# Nanobody substitutions against Shewanella YggL

The starting design was a 119-residue nanobody modelled against the 50S ribosome-binding protein YggL from Shewanella, with its CDR3 lying between a target helix and strand. All structures and binding outcomes described here were computed, and none was measured.

Target sequence: MKLDKVTTKKRRLRKKLFLGEFQQLGMRIHCQLSCRDLDLVEQLLNDLIDMMHEYKLLICVDAGTDELNALIWPGSSYSSISDTDKQLVLNWLEQRPEVNELNDLGTLDVHHDHF

Starting nanobody: QVQLVESGGGLVQAGGSLRLSCAASGSGFILLERGWYRQAPGKQRELVATITSGGILNYADSVKGRFTISRDNAKNTVYLQMNSLKPEDTAVYYCRHAYLLRGVLVRYWGQGTQVTVSS

In silico complex, binder last:
């Protein structure tokens, strides 16, 4: 996408399209897992979804028995992931026995980038 | 164990055919999309073909007309029929299933099956 034209759009259009000051950034994570089957991965995912609900975060996930990738962002409109939210997520995952390695891959535009 | 299990790979001469199968075992629920991706040595993983729960098909341009994705919902199995195979189709082929788990999009990957096409 050609983002260099964002500043020429009217504020109402920027807000409608999540551009400029209305951009929403999420955190990308990768972790290595030591799960013997997908039932254990699904148990981890259910617990993670509970945590997301508790802190009003949204998520989408790409997973197998040996790894998990996720994009996490706030449920509130036009909010980007905060350092506080990042630390909560990272600490929660680091405490899981099935998580062997955890990497914060930086931020991603939730609406315009591909996860 | 609960897994996505690919089968049907192997060595085949150019112009030949293979049929890949991906069976889901265990506790999968509502499937939104099933598909096949591939990764050649030194390259990024790329989409080959997908089929949605509603039957909408999508193919990479490089395989259109040669590959056909299909499914058997009773067996929780998706297939990839690969005809007119070329050496550039050589790759590890991965099955992927997409679900909604409590409203969250989850995409599961299989372990992969090798396809090698010799000239």
């Amino acid at each position: 996408m050609k983002l260099d034209k964002v500043t020429t759009k009217k504020r109402r259009l920027r807000k409608k399209l999540f551009l400029g000051e209305f951009q929403q950034l999420g955190m990308r994570i990768h972790c290595q897992l030591s799960c013997r089957d997908l039932d254990l991965v699904e148990q981890l995912l259910n617990d993670l979804i509970d945590m997301m609900h508790e802190y009003k975060l949204l998520i989408c996930v790409d997973a197998g028995t040996d790894e998990l990738n996720a994009l996490i962002w706030p449920g509130s409109s036009y909010s980007s992931i905060s350092d506080t939210d990042k630390q909560l997520v990272l600490n929660w995952l680091e405490q899981r026995p099935e998580v062997n390695e955890l990497n914060d891959l930086g931020t991603l535009d939730v609406h315009h980038d591909h996860f | 164990q609960v897994q996505l299990v690919e089968s049907g790979g192997g060595l085949v001469q150019a112009g030949g055919s293979l049929r890949l199968s991906c069976a889901a075992s265990g506790s999968g629920f509502i499937l939104l999309e099933r598909g096949w991706y591939r990764q050649a040595p030194g390259k990024q993983r790329e989409l080959v073909a997908t089929i949605t729960s509603g039957g909408i098909l999508n193919y990479a341009d490089s395989v259109k007309g040669r590959f056909t994705i299909s499914r058997d919902n009773a067996k929780n199995t998706v297939y990839l029929q690969m005809n007119s195979l070329k050496p550039e189709d050589t790759a590890v082929y991965y099955c992927r299933h997409a679900y909604l788990l409590r409203g969250v999009l989850v995409r599961y990957w299989g372990q992969g099956t090798q396809v090698t096409v010799s000239s």

Numbering is sequential along each chain, not by an antibody scheme. The binder's Leu105, Arg107 and Trp109 paired through their backbones with the target strand at Val61 and Ala63, and Arg107 formed a salt bridge with target Asp62. On the helix side, binder Leu101, Val104, Val106 and Tyr108 covered a hydrophobic surface that included target Leu38, Val41, Leu45 and Ile49. Binder Arg102 reached target Asn46 and Asp50, while the nanobody's N-terminus lay near target Leu38.

Each variant was made from, and compared with, the incumbent: the best design up to that point.

## Ser27Leu/Arg102Val/Arg107Phe/Tyr108Phe

These substitutions together were expected to hurt binding severely. The variant could not be placed reliably on the target. It lacked the binder arginines that had paired with target Asp50 and Asp62, a plausible cost, although no single change could be blamed. The starting design stayed the incumbent.

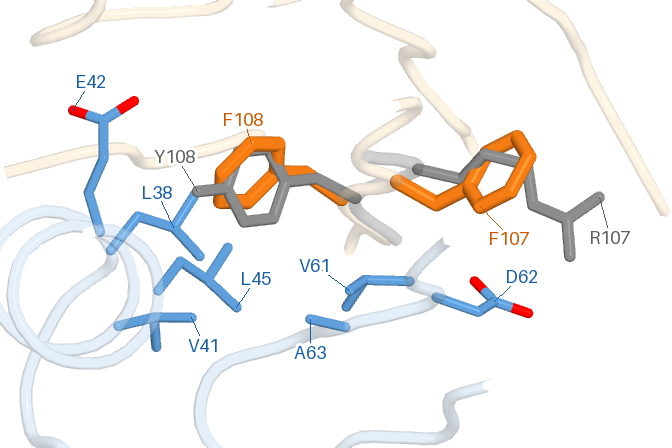
Arg107Phe/Tyr108Phe overlaid on the incumbent's pose near target Leu38, Leu45 and Asp62, with old side chains gray, new ones orange and target residues blue. Each close-up shows one of several predicted models, with close polar atoms joined by dashes; a bond that most other predictions lack is treated as absent in the text.

## Leu101Tyr/Arg102Ser/Arg107Tyr/Tyr108Asn

This set was also expected to hurt badly, and it was dropped. No dependable pose emerged. Besides removing the same arginines, it put a polar amide where binder Tyr108 had covered target Leu38, Val41 and Leu45. Both charge pairing and hydrophobic burial may have suffered.

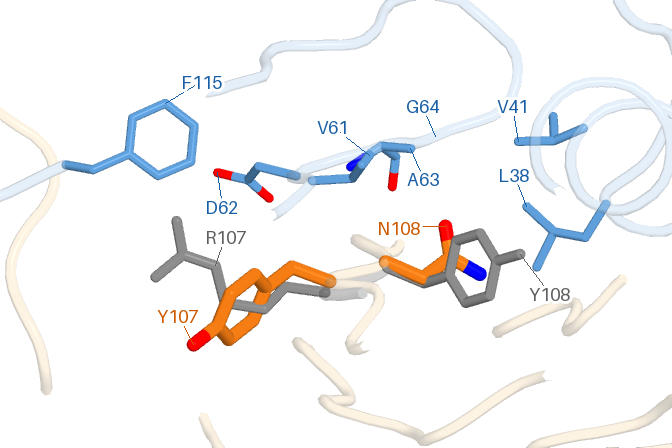
Arg107Tyr/Tyr108Asn overlaid on the incumbent's pose near target Leu38, Val41 and Asp62.

## Arg102Asp

On its own, Arg102Asp was expected to hurt greatly. The binder's arginine had hydrogen-bonded to target Asn46, rested against Ile49 and formed a salt bridge with Asp50. Aspartate is much shorter and would bring a like charge toward Asp50, which may explain why the discarded variant had no clear pose.

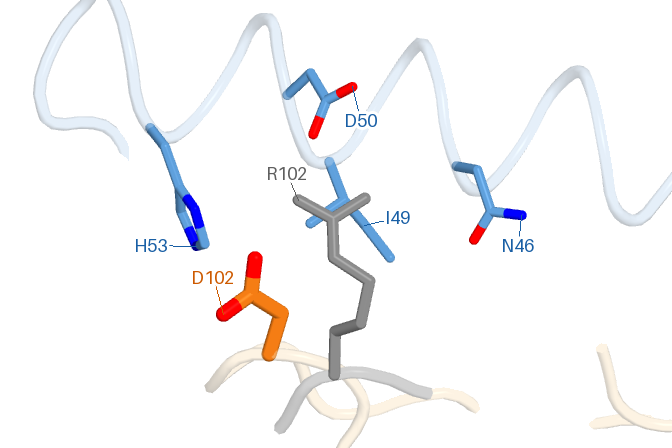
Arg102Asp with target Asn46, Ile49, Asp50 and His53.

## Leu101Ser

Serine here was expected to hurt by a wide margin, so leucine stayed. The binder's leucine had lain against target Leu45 and Ile49. A small polar side chain would probably leave that nonpolar patch poorly covered, though the pose was too uncertain to show it.

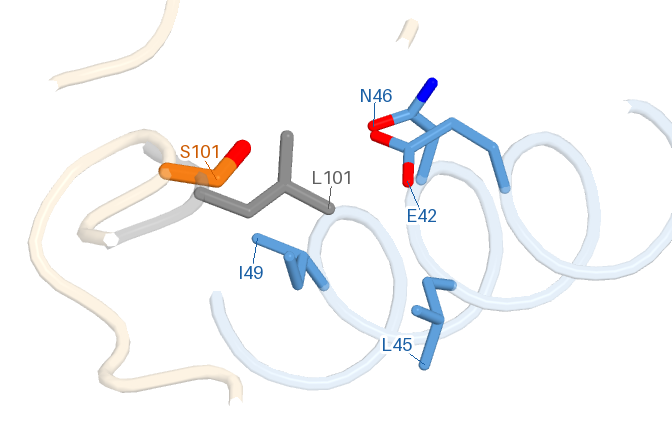
Leu101Ser with target Glu42, Leu45, Asn46 and Ile49.

## Val104Leu

Conservative as it looked, Val104Leu was expected to hurt severely and was rejected. Binder Val104 had fitted against Ile49 of the target helix and Ile59 of the strand. The variant had no trustworthy pose, but the longer leucine may have been too bulky for that space.

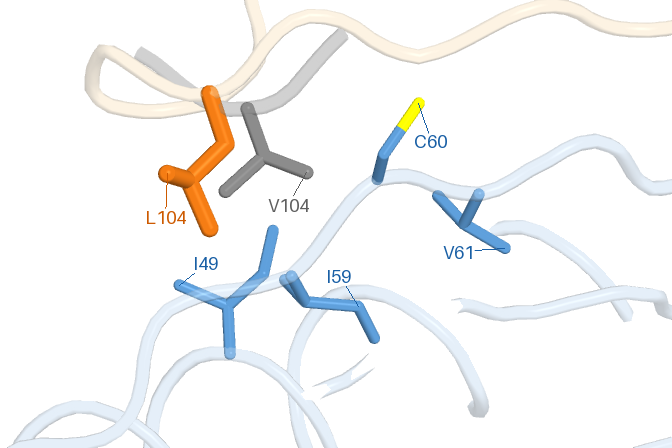
Val104Leu with target Ile49, Ile59, Cys60 and Val61.

## Ser27Gly/Leu101Thr/Leu105Ile/Arg107Ile

The combination was expected to hurt heavily and was set aside, with no reliable placement on the target. Isoleucine at binder position 107 could not supply the salt bridge to target Asp62, and threonine at 101 offered less nonpolar surface to target Leu45 and Ile49. Their effects could not be separated from those of the other substitutions.

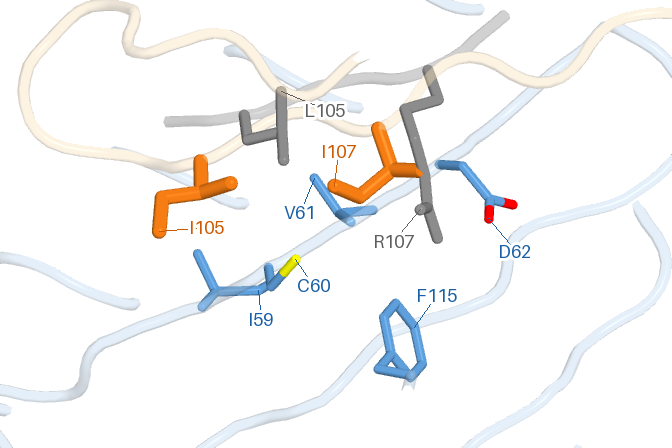
Arg107Ile/Leu105Ile with target Cys60, Val61 and Asp62.

## Arg102Trp

Tryptophan was expected to hurt a great deal, leaving the incumbent unchanged. The pose again became uncertain. An indole ring could in principle cover target Ile49, but it has no charge to offer Asp50. Together with the aspartate result, this suggested that binder position 102 needed arginine's positive charge and flexible reach.

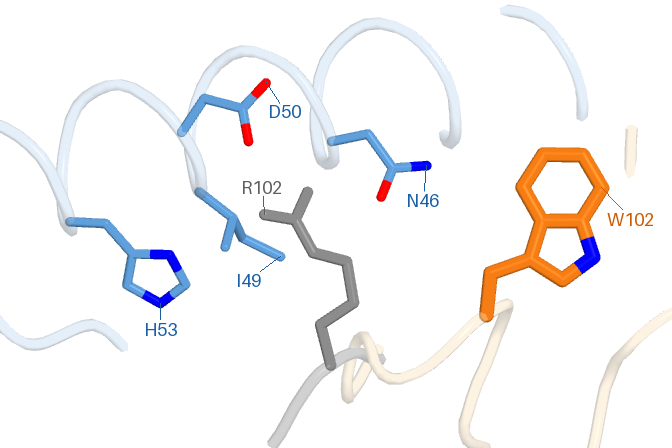
Arg102Trp overlaid on the incumbent's pose near target Asn46, Ile49 and Asp50.

## Tyr108Asp

Tyr108Asp was expected to hurt sharply and was not kept. The binder's ring had sat among target Leu38, Val41, Leu45 and Ala63. Burying a carboxylate there, close to target Glu42, would be costly, a likely reason that no convincing pose was found.

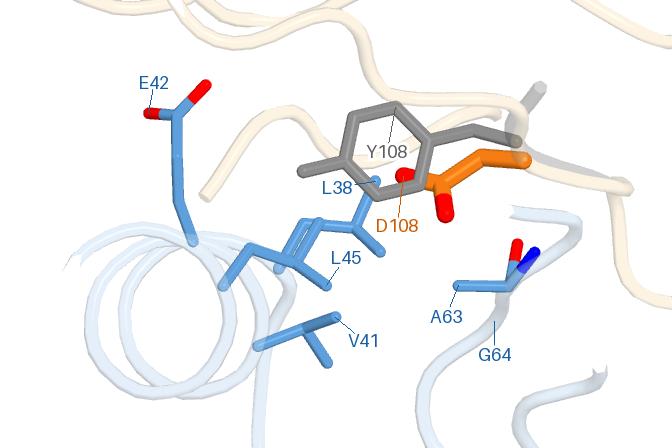
Tyr108Asp overlaid on the incumbent's pose near target Leu38, Val41, Glu42 and Leu45.

## Leu101Asp

Aspartate at binder position 101 was expected to hurt markedly, and it too was discarded. As with serine, the placement was unreliable. The change removed a hydrophobic partner for target Leu45 and Ile49 and probably added repulsion from nearby target Glu42.

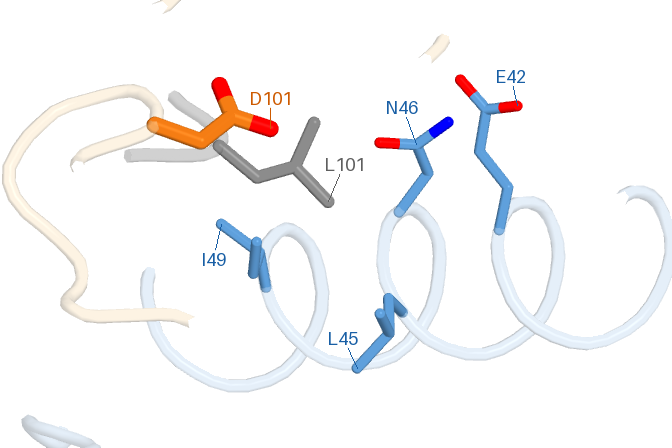
Leu101Asp with target Glu42, Leu45, Asn46 and Ile49.

## Gly28Ser/Phe29Tyr/Leu105Lys/Tyr108Phe

This group was expected to help, and it became the incumbent. In the binder's CDR1, Phe29 had only grazed target Glu42, whereas Tyr29 lay against it and made a hydrogen bond. Position 28 had no persistent contact before or after.

Binder Lys105 kept the backbone bond to target Val61 but lost leucine's contact with Cys60. Phe108 still covered target Leu38, Val41 and Leu45, though no longer Ala63, and binder Leu101 lost touch with Leu45. The new hydrogen bond was a plausible source of the gain, but this variant did not isolate it.

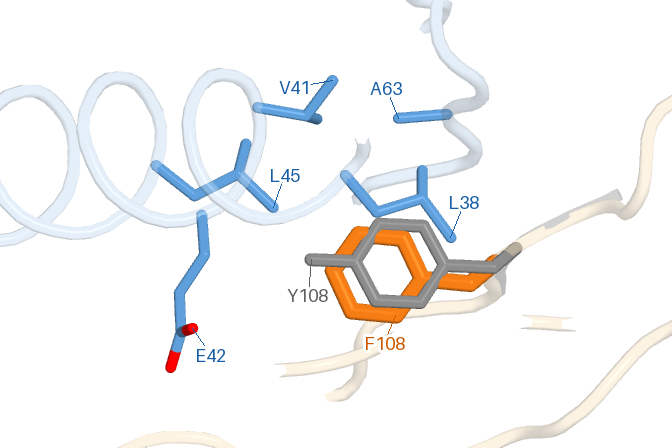
Tyr108Phe with target Leu38, Val41, Leu45 and Ala63.

## Tyr29Gly/Leu101Ile/Lys105Glu/Val106Ile

Together these were expected to hurt severely, so none was carried forward. Binder Gly29 gave up the contact with target Glu42, Ile101 only brushed Ile49, and Val2 lost a backbone hydrogen bond to Asp39. Binder Glu105 kept its backbone bond to Val61, and Ile106 still met Leu45. Losing the tyrosine or adding negative charge against this acidic face could each have contributed.

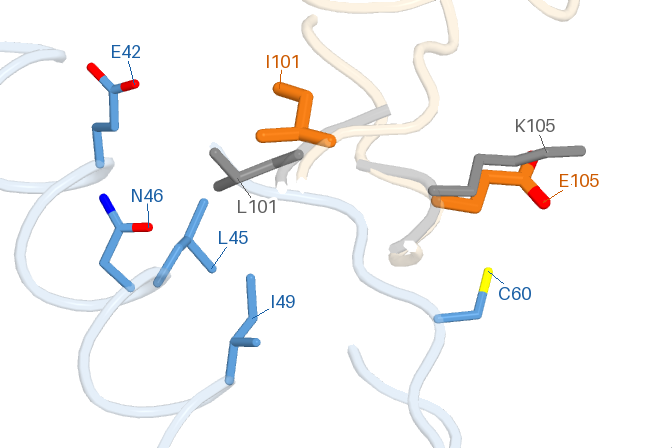
Lys105Glu/Leu101Ile with target Leu45, Ile49 and Cys60.

## Leu101Arg

Arginine was expected to hurt greatly and was rejected. It kept the contact with target Ile49 and added a salt bridge to Glu42 and a hydrogen bond to Asn46, while binder Gln1 also reached Glu42. However, binder Arg102 lost a hydrogen bond to Asn46, Val106 left Leu45, and Val2 lost its bond to Asp39. The new interactions apparently came at the expense of existing ones.

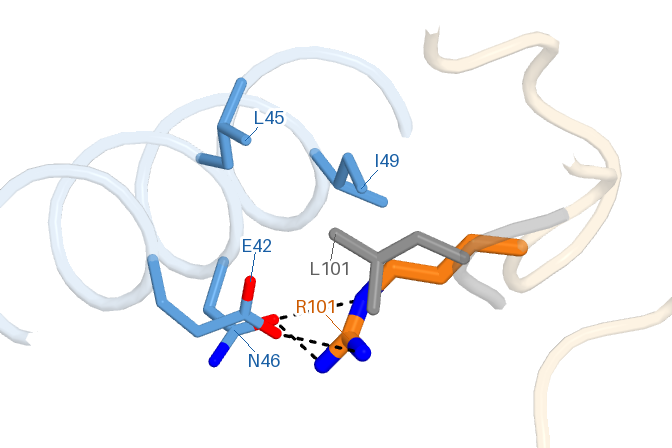
Leu101Arg with target Glu42, Leu45, Asn46 and Ile49.

## Arg107Asn

Arg107Asn was expected to hurt, and arginine was retained. The binder's asparagine preserved the backbone pairing with target Val61 and Ala63 and still touched Asp62, but the salt bridge was gone. That fairly clean comparison suggested that the charge mattered in addition to the strand pairing.

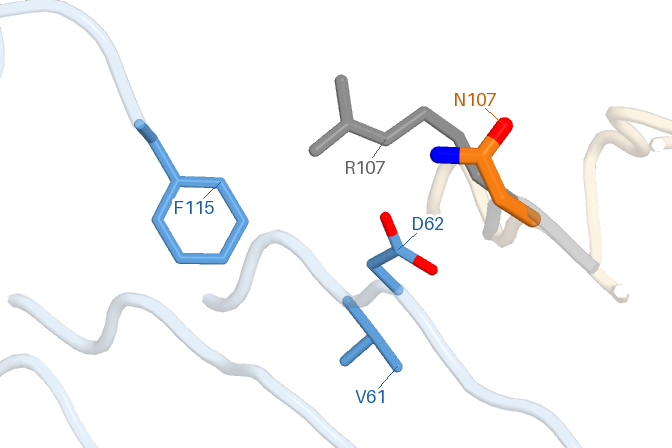
Arg107Asn with target Val61, Asp62 and Phe115.

## Leu101Ile

Made alone, Leu101Ile was expected to help, and it gave the next incumbent. The binder's isoleucine only lightly touched target Asn46 and Ile49, so its own contacts did not explain the gain. Elsewhere, binder Gln1 gained a backbone hydrogen bond to target Glu42, Val2 settled against Glu42, and Val106 shifted from Leu45 to Val61. The branched side chain may have reseated the loop. Its earlier appearance in a losing combination had been a poor guide to its individual effect.

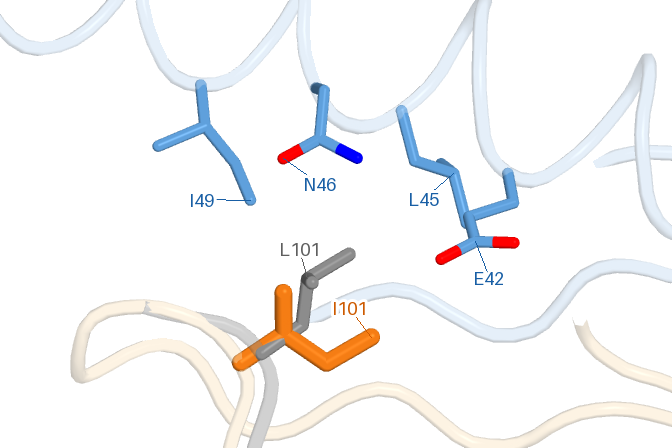
Leu101Ile with target Glu42, Leu45, Asn46 and Ile49.

## Tyr29Arg

This substitution was expected to hurt badly, and tyrosine stayed. Binder Arg29 formed a salt bridge with target Glu42 in place of the tyrosine's hydrogen bond and close packing, while binder Trp109 lost its packing against Ala63. An exposed ion pair was perhaps worth less than a ring that both covered and bonded to the glutamate.

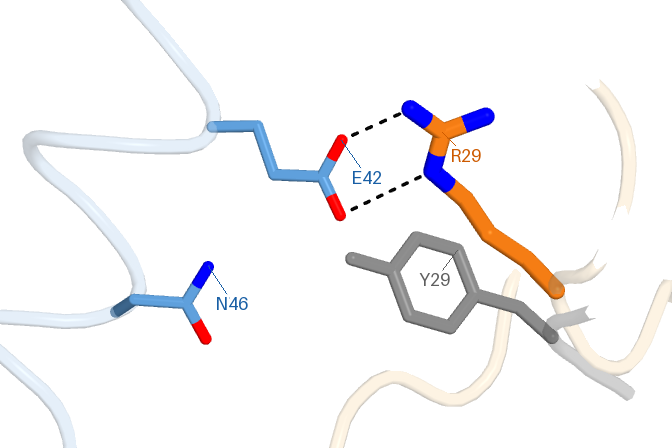
Tyr29Arg with target Glu42 and Asn46.

## Val104Ile

Isoleucine at binder position 104 was expected to hurt and was not adopted. It touched target Ile49 and Ile59 just as valine had, so the contacts gave no explanation. Since leucine had also fared poorly, the space probably suited the smaller valine.

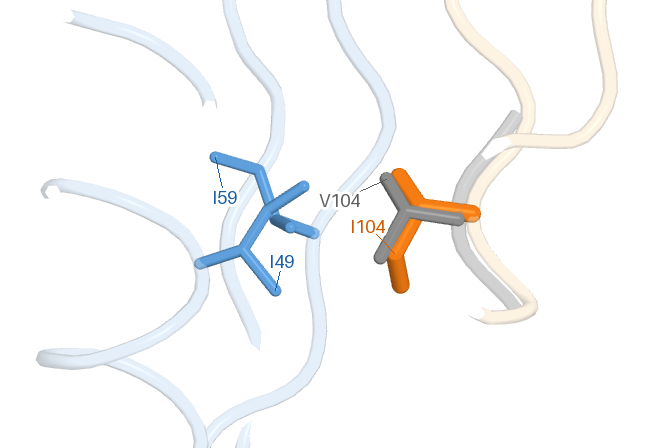
Val104Ile with target Ile49 and Ile59.

## Phe108Leu

Phe108Leu was expected to help, and it was carried forward. The binder's leucine rested against target Ala63 instead of Leu38, Val41 and Leu45. Binder Gln1 lost its bond to Glu42, and Val106 its contact with Val61. These losses did not account for an improvement, though a smaller nonpolar side chain may have fitted more easily beside the strand.

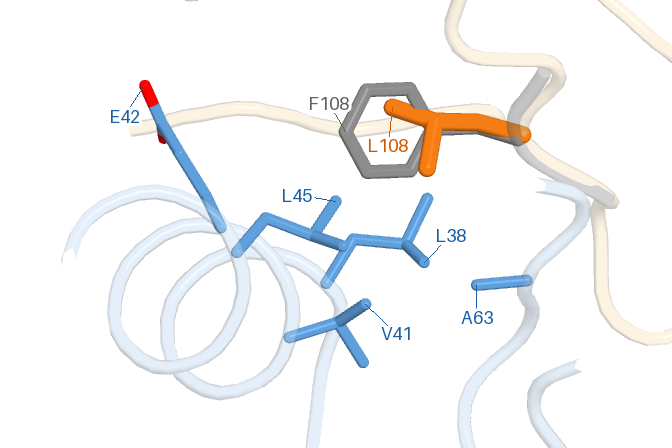
Phe108Leu with target Leu38, Val41, Leu45 and Ala63.

## Gly28Ser/Phe29Tyr/Leu101Ile/Leu105Lys/Tyr108Leu

The best design overall carried these substitutions relative to the start. It was predicted to bind far better than the starting nanobody, and its interface was modelled with confidence.

Final nanobody: QVQLVESGGGLVQAGGSLRLSCAASGSSYILLERGWYRQAPGKQRELVATITSGGILNYADSVKGRFTISRDNAKNTVYLQMNSLKPEDTAVYYCRHAYLIRGVKVRLWGQGTQVTVSS

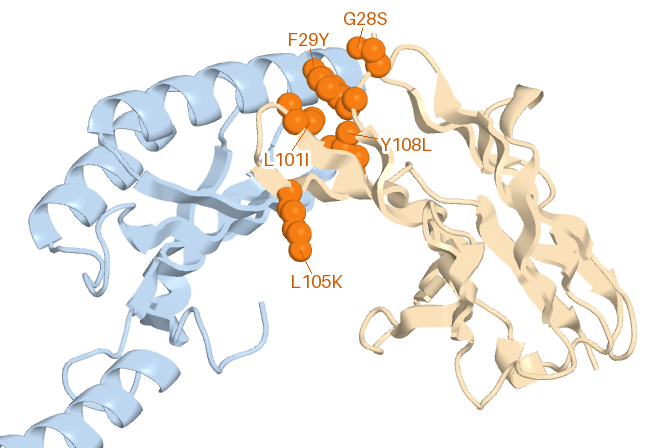
The final complex, with the target pale blue, the binder pale orange and side chains that differ from the start as orange spheres.

## What the target wants from a binder

The predictions favored a CDR3 that paired with the target strand at Val61 and Ala63, through the backbones of binder residues 105 and 107 and the adjoining Trp109. They also favored arginines at binder positions 102 and 107, facing target Asp50 and Asp62. Every variant that replaced either was predicted to bind less well.

At the nonpolar sites, the preferred binder side chains were modest in size: isoleucine at 101 against target Ile49, valine at 104 between Ile49 and Ile59, and leucine at 108 beside Ala63. Tyrosine at binder position 29 suited target Glu42, while framework Val2 and Leu4 covered target Leu38. Ser28 and Lys105 were retained, but their individual value was never established.

The predictions argued against aspartate at binder positions 101, 102 or 108, serine at 101, and anything bulkier than valine at 104. They also argued against adding positive charge simply because the surface is acidic: arginine at 29 or 101 reached target Glu42, yet each was expected to hurt binding greatly.